A binder to the DUF3024 domain-containing protein from Vibrio had to cover a site of mixed chemistry. Nonpolar side chains lay among polar and charged ones, and beside loops whose backbone offered hydrogen bonds. Each effect on binding described here is a prediction, drawn from structures that were computed rather than measured.

The target sequence: MAFSEFECARYLKMMEQCVEAIRPPQAIRAQIDFVAEIDNQSLMLYELSSSFSRDGSTQRYPVAKITYVKTKKHWVLYGMRASGKWMKHSTHTLLELAIGTLQADPDSNFFG

The starting binder, a helical miniprotein of 73 residues: NLEDKTLAAHVKMNAALDNEDVEKFDEYQKEFLVLKKEYKALSKAEQKPIKWIVRAAKILIMRNKELKRELAQ

Predicted starting complex, target first:
């Protein structure tokens, strides 16, 4: 079963606080920004960037995800590799610890 | 500081691009490139608050190159 409506709202709010802490200044957000969303059992973080073309289309690049593993009752933080594959970074019993790790970006694993 | 200066250069480049003012864009790009050189000399920790500004400015530079090609046709 996916997260409940209450869980989605709570988890998204926590993730959006992380986004606000890492967001670039307002003046450049038309070119680069970040957005969080819930996808099934995962909290997703995307980079939004405008294309180099004059059409100004926005491209979404996955940066990180935090997945709840029901059978083990823990959260797994993944980063996106240049290969396009998710790489497990760490496992946490509490969501806020996973989000805190993502925000701290140890060894620049998530934001380059 | 470097973050404020780099952001100011980006804002000027963006405004010039919005006005399709290629000459002003090139002038502000020269300012940005000096700042980018300073940025590259910083440690990773010092680069952190500036890197998204630098990446955003690179997008504008590429769009101005496309504009120049369109205006030359």
């Amino acid at each position: 079963m996916a997260f409940s409506e209450f869980e989605c709202a709570r988890y998204l709010k926590m993730m959006e606080q992380c986004v606000e802490a890492i967001r670039p200044p307002q003046a450049i957000r038309a070119q680069i920004d970040f957005v969080a969303e819930i996808d099934n059992q995962s909290l997703m973080l995307y980079e939004l960037s405008s294309s180099f073309s004059r059409d100004g289309s926005t491209q979404r690049y996955p940066v990180a995800k935090i997945t709840y593993v029901k059978t083990k009752k823990h959260w797994v933080l993944y980063g996106m590799r240049a290969s396009g594959k998710w790489m497990k970074h760490s496992t946490h019993t509490l969501l806020e610890l996973a989000i805190g790790t993502l925000q701290a970006d140890p060894d620049s694993n998530f934001f380059g | 500081n470097l973050e404020d200066k780099t952001l100011a250069a980006h804002v000027k480049m963006n405004a010039a691009l919005d006005n399709e003012d290629v000459e002003k864009f090139d002038e502000y790009q020269k300012e940005f490139l000096v700042l980018k050189k300073e940025y590259k000399a910083l440690s990773k920790a010092e680069q952190k608050p500036i890197k998204w500004i630098v990446r955003a400015a690179k997008i504008l530079i590429m769009r101005n190159k496309e504009l120049k090609r369109e205006l030359a046709q």

The binder's third helix supplied most of the interface, running from the target's Phe111 across Ile32 and Gln31 to the loop bearing Phe52, Ser53 and Arg54. Its first helix met the target's Pro25, Ile28 and Gln31. Each mutant was made from, and compared with, the baseline, meaning the best design up to that point. All substitutions were in the binder.

Changing leucine 60 to tryptophan, in the third helix, made the binder less likely to bind, by the model. Both side chains rested against the target's Gln31, but in the mutant that glutamine lost its hydrogen bond to the binder's His10 and its contact with Ala56. The bulky indole probably disturbed its neighbours, and new contacts elsewhere did not compensate.

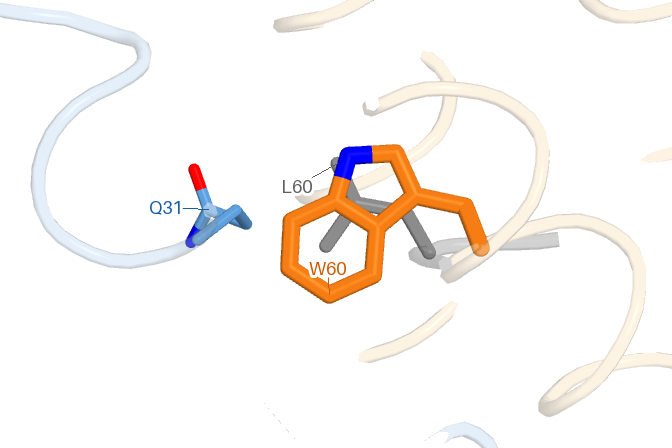
Leucine 60 to tryptophan beside the target's Gln31, with the old side chain gray, the new one orange and target residues blue. Each close-up shows one of several predicted models, with close polar atoms joined by dashes; the text counts only contacts that most of the models share.

Alanine 8 to lysine, in the first helix, left the predicted likelihood of binding about the same. Neither residue made lasting contact with the target, so the added charge had no evident partner. Alanine stayed.

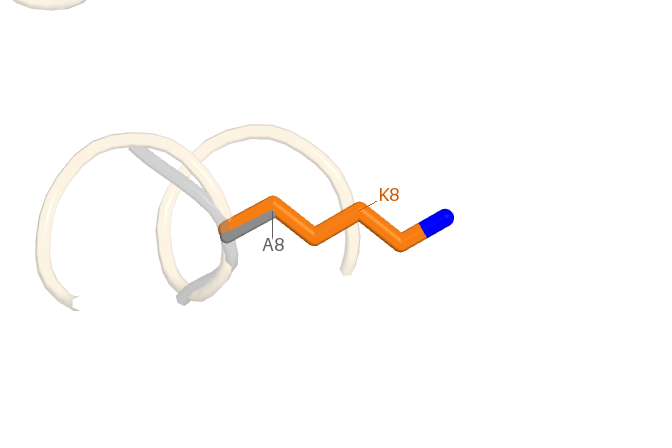
Alanine 8 to lysine, with no target residue near enough to be drawn.

A mutant combining isoleucine 59 to aspartate with glutamate 70 to methionine, both in the third helix, was about as likely to bind as the baseline, by the model. Ile59 had lain against the target's Gln31, Ile32 and Phe52, whereas aspartate hydrogen-bonded to Gln31 and touched Ser51. Polar contact may have offset the lost packing. Position 70 gave up only a glancing contact with the target's Arg54. Neither substitution was kept.

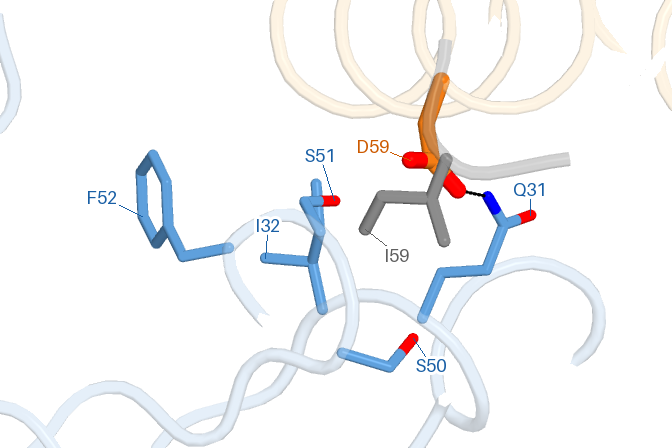
Isoleucine 59 to aspartate among the target's Gln31, Ile32, Ser51 and Phe52.

With asparagine 14 changed to lysine, the model judged binding far less likely. This first-helix position only grazed the target's Gln31 in either form, yet the binder's Ile59 and Leu60 both lost their packing against that glutamine. The long, charged side chain may have unsettled the fit there, though its own contacts did not explain so large an effect.

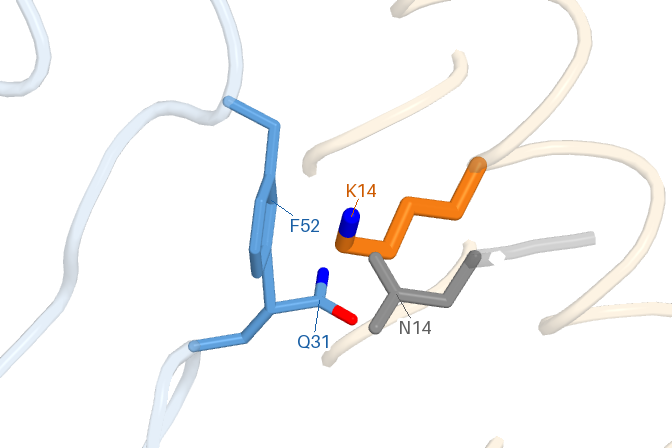
Asparagine 14 to lysine near the target's Gln31 and Phe52.

Glutamate 20 to asparagine, in a binder loop, made no real difference to the computed chance of binding. A salt bridge with the target's Arg54 dwindled to a faint contact. That ion pair apparently contributed little, as is common where water competes for both charges. The baseline retained glutamate.

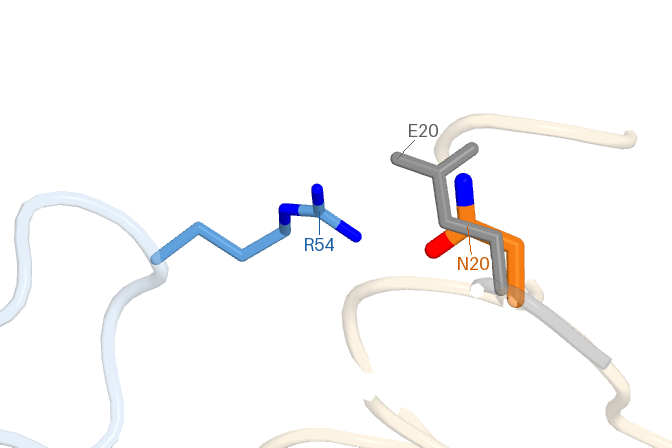
Glutamate 20 to asparagine beside the target's Arg54.

Glutamate 66 to leucine together with leucine 67 to proline gave a mutant less likely to bind, by the model. Glu66, late in the third helix, had packed against the target's Ser53 and Arg54 and hydrogen-bonded to the Arg54 backbone; leucine merely brushed them. Pro67 lost a marginal contact with Arg54, and proline also lacks the amide hydrogen that a helix needs. Either substitution could have been responsible.

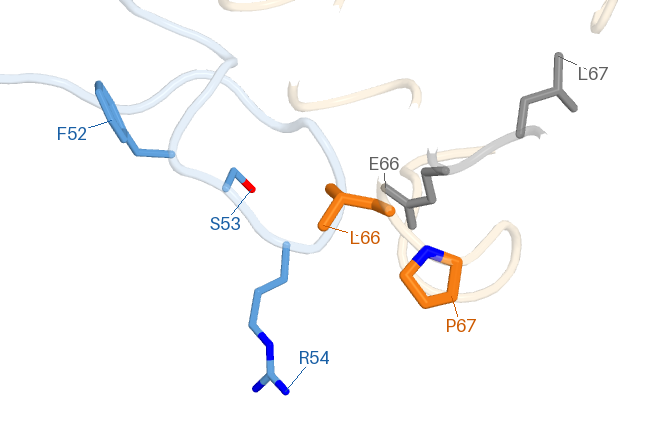
Glutamate 66 to leucine and leucine 67 to proline beside the target's Phe52, Ser53 and Arg54.

When leucine 7 to arginine was paired with glutamate 66 to asparagine, predicted binding became far less likely. No reliable bound arrangement emerged, so the new contacts were unknown. Arginine put a charge where the first helix had met the target's nonpolar Pro25, and asparagine may have been too short to reach the Arg54 backbone. Their effects could not be separated.

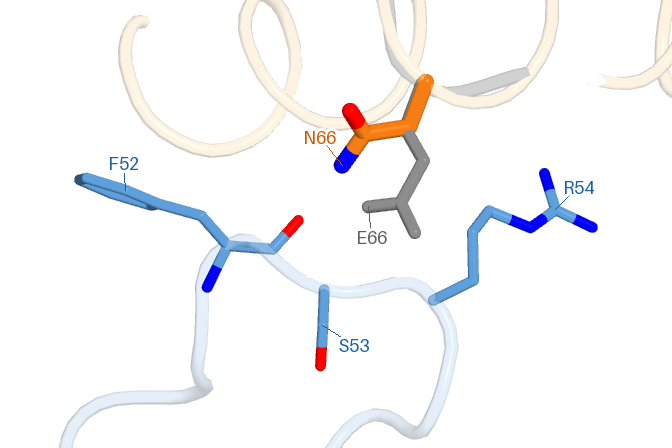
Glutamate 66 to asparagine, laid onto the earlier design's pose, near the target's Phe52, Ser53 and Arg54.

Histidine 10 to phenylalanine, made with arginine 55 to lysine, left the binder more likely to bind, by the model. In the first helix, His10 had packed against the target's Ile28 and hydrogen-bonded to Gln31; phenylalanine gave up the bond and lay against both. In the third helix, Lys55 preserved the contact with the target's Ile32 and added a salt bridge to Glu47. A less polar ring and a new ion pair were both plausible gains, but neither was tested alone. This mutant became the baseline.

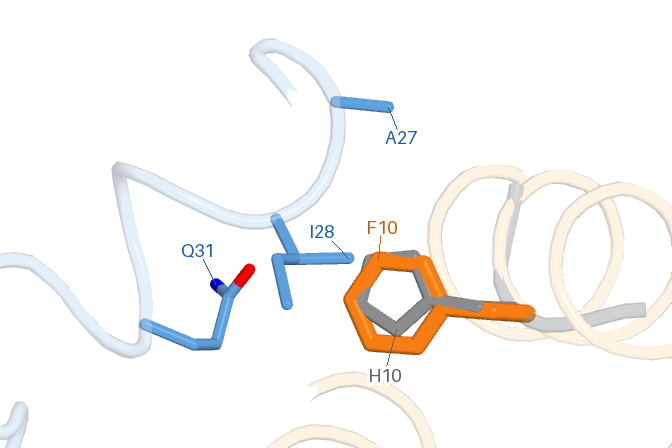
Histidine 10 to phenylalanine beside the target's Ala27, Ile28 and Gln31.

The mutant carrying alanine 56 to asparagine and isoleucine 59 to threonine was far less likely to bind, by the model, and could not be placed on the target with confidence. In the middle of the third helix, Ala56 had fitted against the target's Ile28 and Ile32, and Ile59 against Gln31 and Phe52. Since an earlier mutant had tolerated aspartate at 59, suspicion fell on the larger, polar residue at 56, although threonine was not cleared.

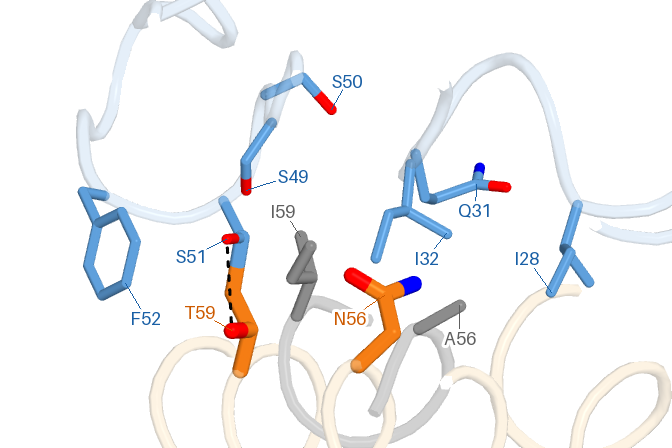
Alanine 56 to asparagine and isoleucine 59 to threonine near the target's Ile28, Gln31, Ile32 and Phe52.

Arginine 63 to lysine, in the third helix, raised the modelled likelihood of binding. Arginine had hydrogen-bonded to the target's Ser50 and to the backbone of Ser51 and Ser53, while packing against Ser53 and Arg54. Lysine kept the Ser50 bond and that packing, added contact with the target's Phe52, and formed a backbone-to-backbone hydrogen bond with it. The binder's Ile59 also regained contact with the target's Ile32. The slimmer side chain seemed to let helix and loop settle together, and Lys63 joined the baseline.

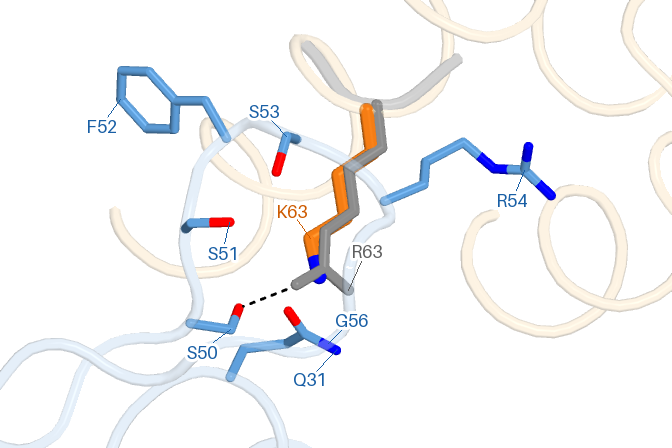
Arginine 63 to lysine along the target's loop from Ser50 to Arg54.

Binding was predicted to be less likely after glutamate 20 to tyrosine and lysine 55 to arginine. Tyr20 replaced the salt bridge to the target's Arg54 with a hydrogen bond, while Arg55 made the same contacts as lysine, including the salt bridge to the target's Glu47. Meanwhile the binder's Lys63 lost its backbone bond to the target's Phe52 and its packing against Ser53 and Arg54. A shift at that loop may have mattered, but could not be assigned to either substitution.

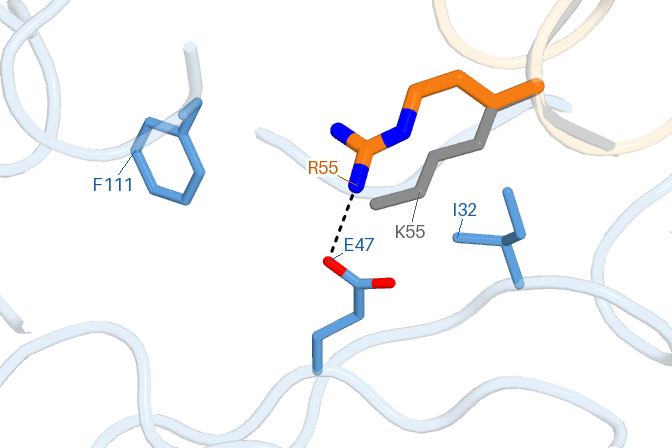
Lysine 55 to arginine among the target's Ile32, Glu47 and Phe111.

Glutamate 3 to tyrosine left the binder about as likely to bind as before, by the model. Glutamate, near the start of the first helix, had no persistent partner, and the ring only skimmed the target's Pro25, probably burying too little surface to matter. It was not adopted.

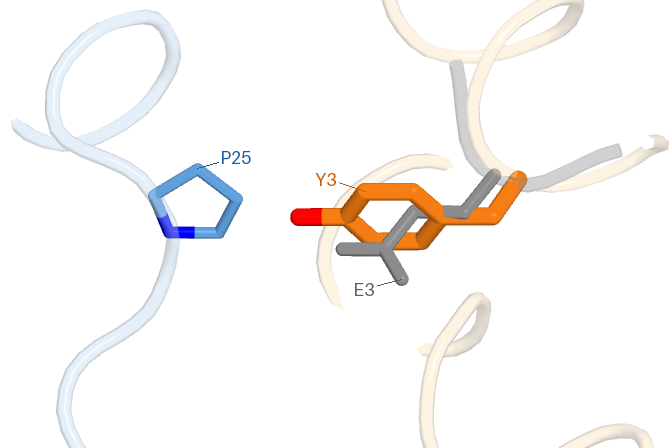
Glutamate 3 to tyrosine near the target's Pro25.

For phenylalanine 32 to tyrosine with tryptophan 52 to histidine, the predicted chance of binding held roughly level. The binder's position 32, in the second helix, stayed clear of the target. Trp52, in the third, had covered the target's Pro24, Ile32, Phe34 and Phe111, whereas the smaller histidine reached only Ile32 and Phe34. A new salt bridge from the binder's Lys48 to the target's Asp105 may have made up the difference. The baseline stood.

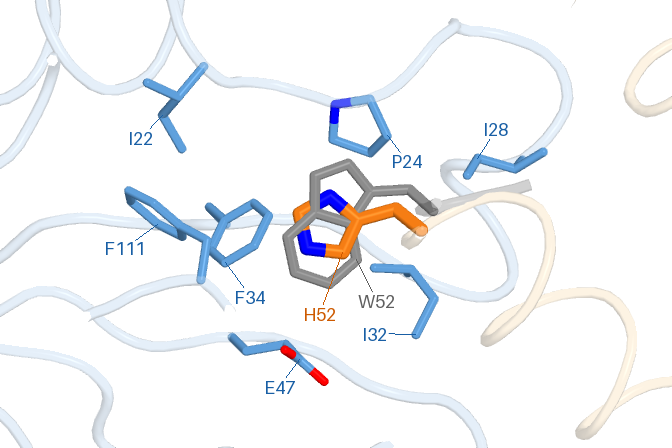
Tryptophan 52 to histidine among the target's Pro24, Ile32, Phe34 and Phe111.

Combining glutamate 3 to tyrosine with tryptophan 52 to histidine made binding neither more nor less likely to any clear degree, by the model. Tyr3 again skimmed the target's Pro25, His52 lay against Ile32 and Phe34, and the binder's Lys48 paired with the target's Asp105. Lys63 lost its backbone bond to the target's Phe52 without evident cost, so that bond alone seemed not to be decisive. Neither substitution was retained.

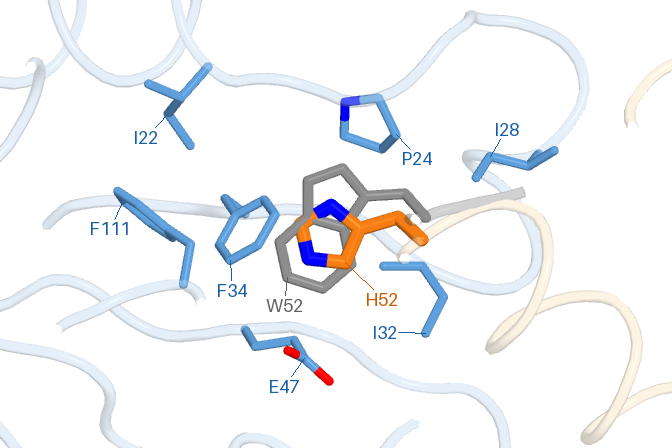
Tryptophan 52 to histidine beside the target's Ile32 and Phe34, in the mutant also carrying Tyr3.

The model rated tryptophan 52 to histidine plus arginine 69 to lysine about as likely to bind as the baseline, which remained in place. Position 69, late in the third helix, did not engage the target in either form. His52 again held only the target's Ile32 and Phe34. This time no salt bridge to Asp105 appeared, which weakened the idea that histidine needed such compensation.

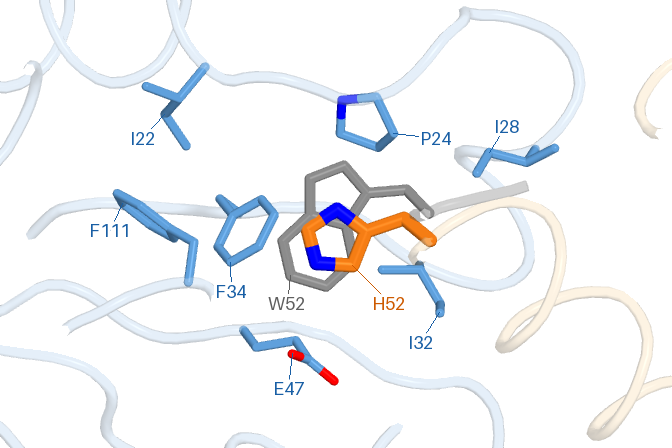
Tryptophan 52 to histidine near the target's Ile32 and Phe34, in the mutant also carrying Lys69.

Lysine 51 to arginine, alongside tryptophan 52 to histidine, scarcely altered the computed likelihood of binding. Lys51, in the third helix, had packed against the target's Phe111 and hydrogen-bonded to the backbone of Phe111 and Gly112. Arginine kept the Phe111 contacts and exchanged the Gly112 bond for a salt bridge to Asp105, apparently an even trade. His52 here touched the target's Phe34 and Phe111. The pair was not carried forward.

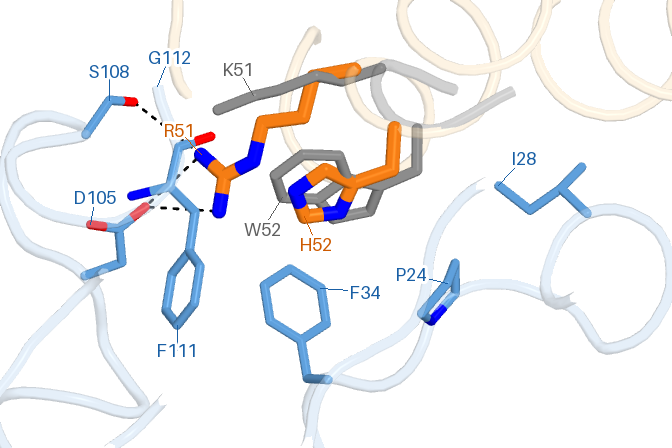
Lysine 51 to arginine and tryptophan 52 to histidine near the target's Phe34, Asp105, Phe111 and Gly112.

Lysine 51 to arginine with lysine 63 to arginine produced a mutant less likely to bind, by the model. Arg51 again paired with the target's Asp105, though without bonding to the Phe111 backbone. Arg63 bonded to the target's Ser51 and Ser53 backbone but lost hold of Phe52, and the binder's Trp52 and Ile59 slipped off the target's Ile32. Position 63 was the likelier cause, since Arg51 had been tolerated and lysine had already outperformed arginine at 63.

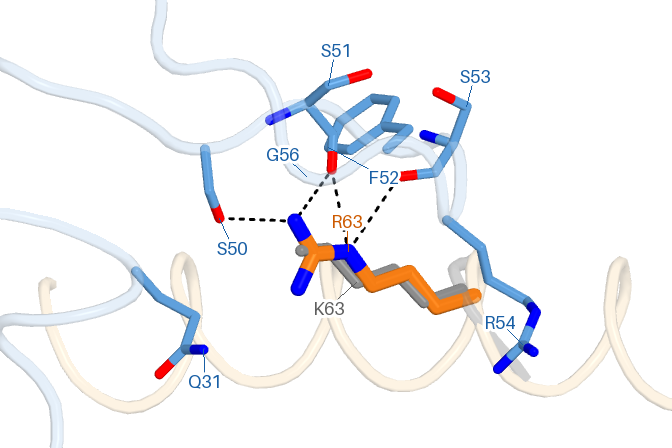
Lysine 63 to arginine along the target's loop from Ser50 to Arg54.

After lysine 55 to asparagine and lysine 63 to histidine, the binder was far less likely to bind, by the model, and no trustworthy complex was obtained. Asparagine could not form the salt bridge to the target's Glu47, and a short, rigid histidine presumably could not follow the Ser50 to Arg54 loop as lysine had. Both long, positive side chains disappeared at once, so the loss could not be apportioned.

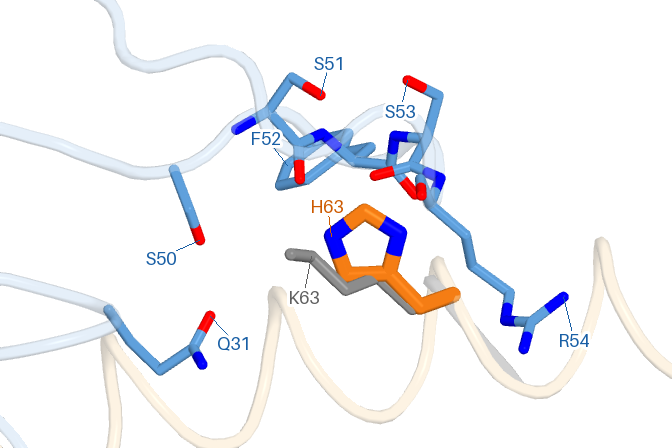
Lysine 63 to histidine, laid onto the earlier design's pose, beside the target's residues Ser50 to Arg54.

Tryptophan 52 to histidine on its own left modelled binding about as likely as before. Histidine kept the target's Ile32 and Phe34 and relinquished Pro24 and Phe111, while the binder's Lys48 paired with the target's Asp105. The full breadth of the indole thus appeared dispensable, but shrinking it offered no advantage, and tryptophan stayed.

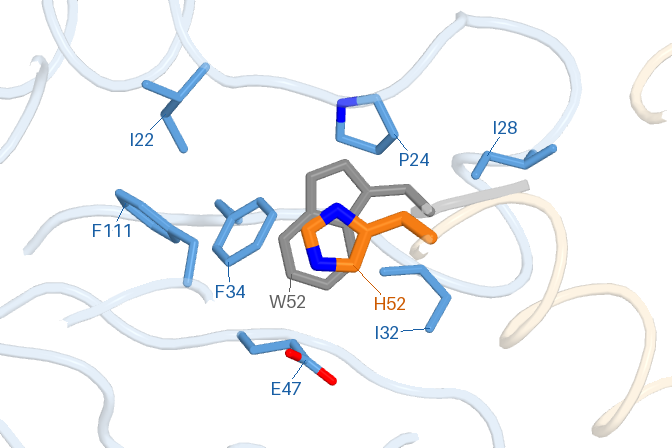
Tryptophan 52 to histidine alone, among the target's Pro24, Ile32, Phe34 and Phe111.

The best design overall carried histidine 10 to phenylalanine, arginine 55 to lysine and arginine 63 to lysine. By the model it was far more likely to bind than the starting design, and its interface was predicted with confidence.

Its sequence: NLEDKTLAAFVKMNAALDNEDVEKFDEYQKEFLVLKKEYKALSKAEQKPIKWIVKAAKILIMKNKELKRELAQ

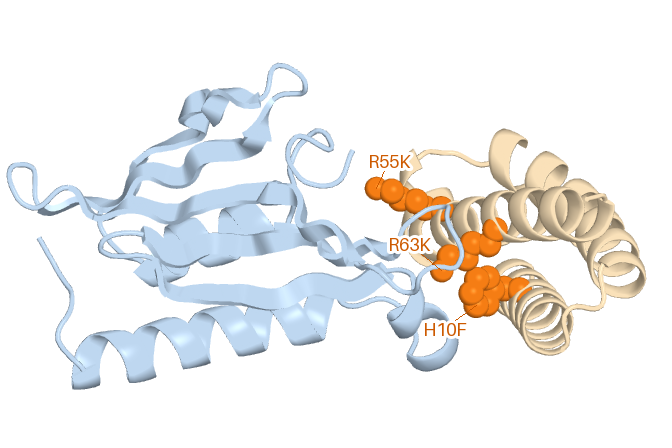
The whole final complex, with the target pale blue, the binder pale orange and side chains that differ from the start as orange spheres.

For this target, the predictions favored a helix laid across Ile28, Gln31 and Ile32, with polar contacts at either end. The clearest preference was for lysine over arginine at binder position 63, against the target's Ser50 to Arg54 loop. Phenylalanine at 10, over the target's Ile28 and Gln31, and lysine at 55, reaching Glu47, were favored as a pair. Position 52 accepted tryptophan or histidine against the target's Phe34, and position 51 appeared to accept lysine or arginine at Phe111. Packing came also from the binder's Leu7, Ala56, Ile59, Leu60 and Met62, with Glu66 bonding to the target's Arg54 backbone, although 59 tolerated aspartate in one mutant.

The predictions disfavored tryptophan at 60 and lysine at 14, both beside the target's Gln31. On the weaker evidence of paired substitutions, they also argued against a charge at 7, a larger polar residue at 56, tyrosine at 20, shortening the lysines at 55 and 63, replacing Glu66, and proline in the third helix. Substitutions at the peripheral positions 3, 8, 32, 69 and 70 brought no predicted gain.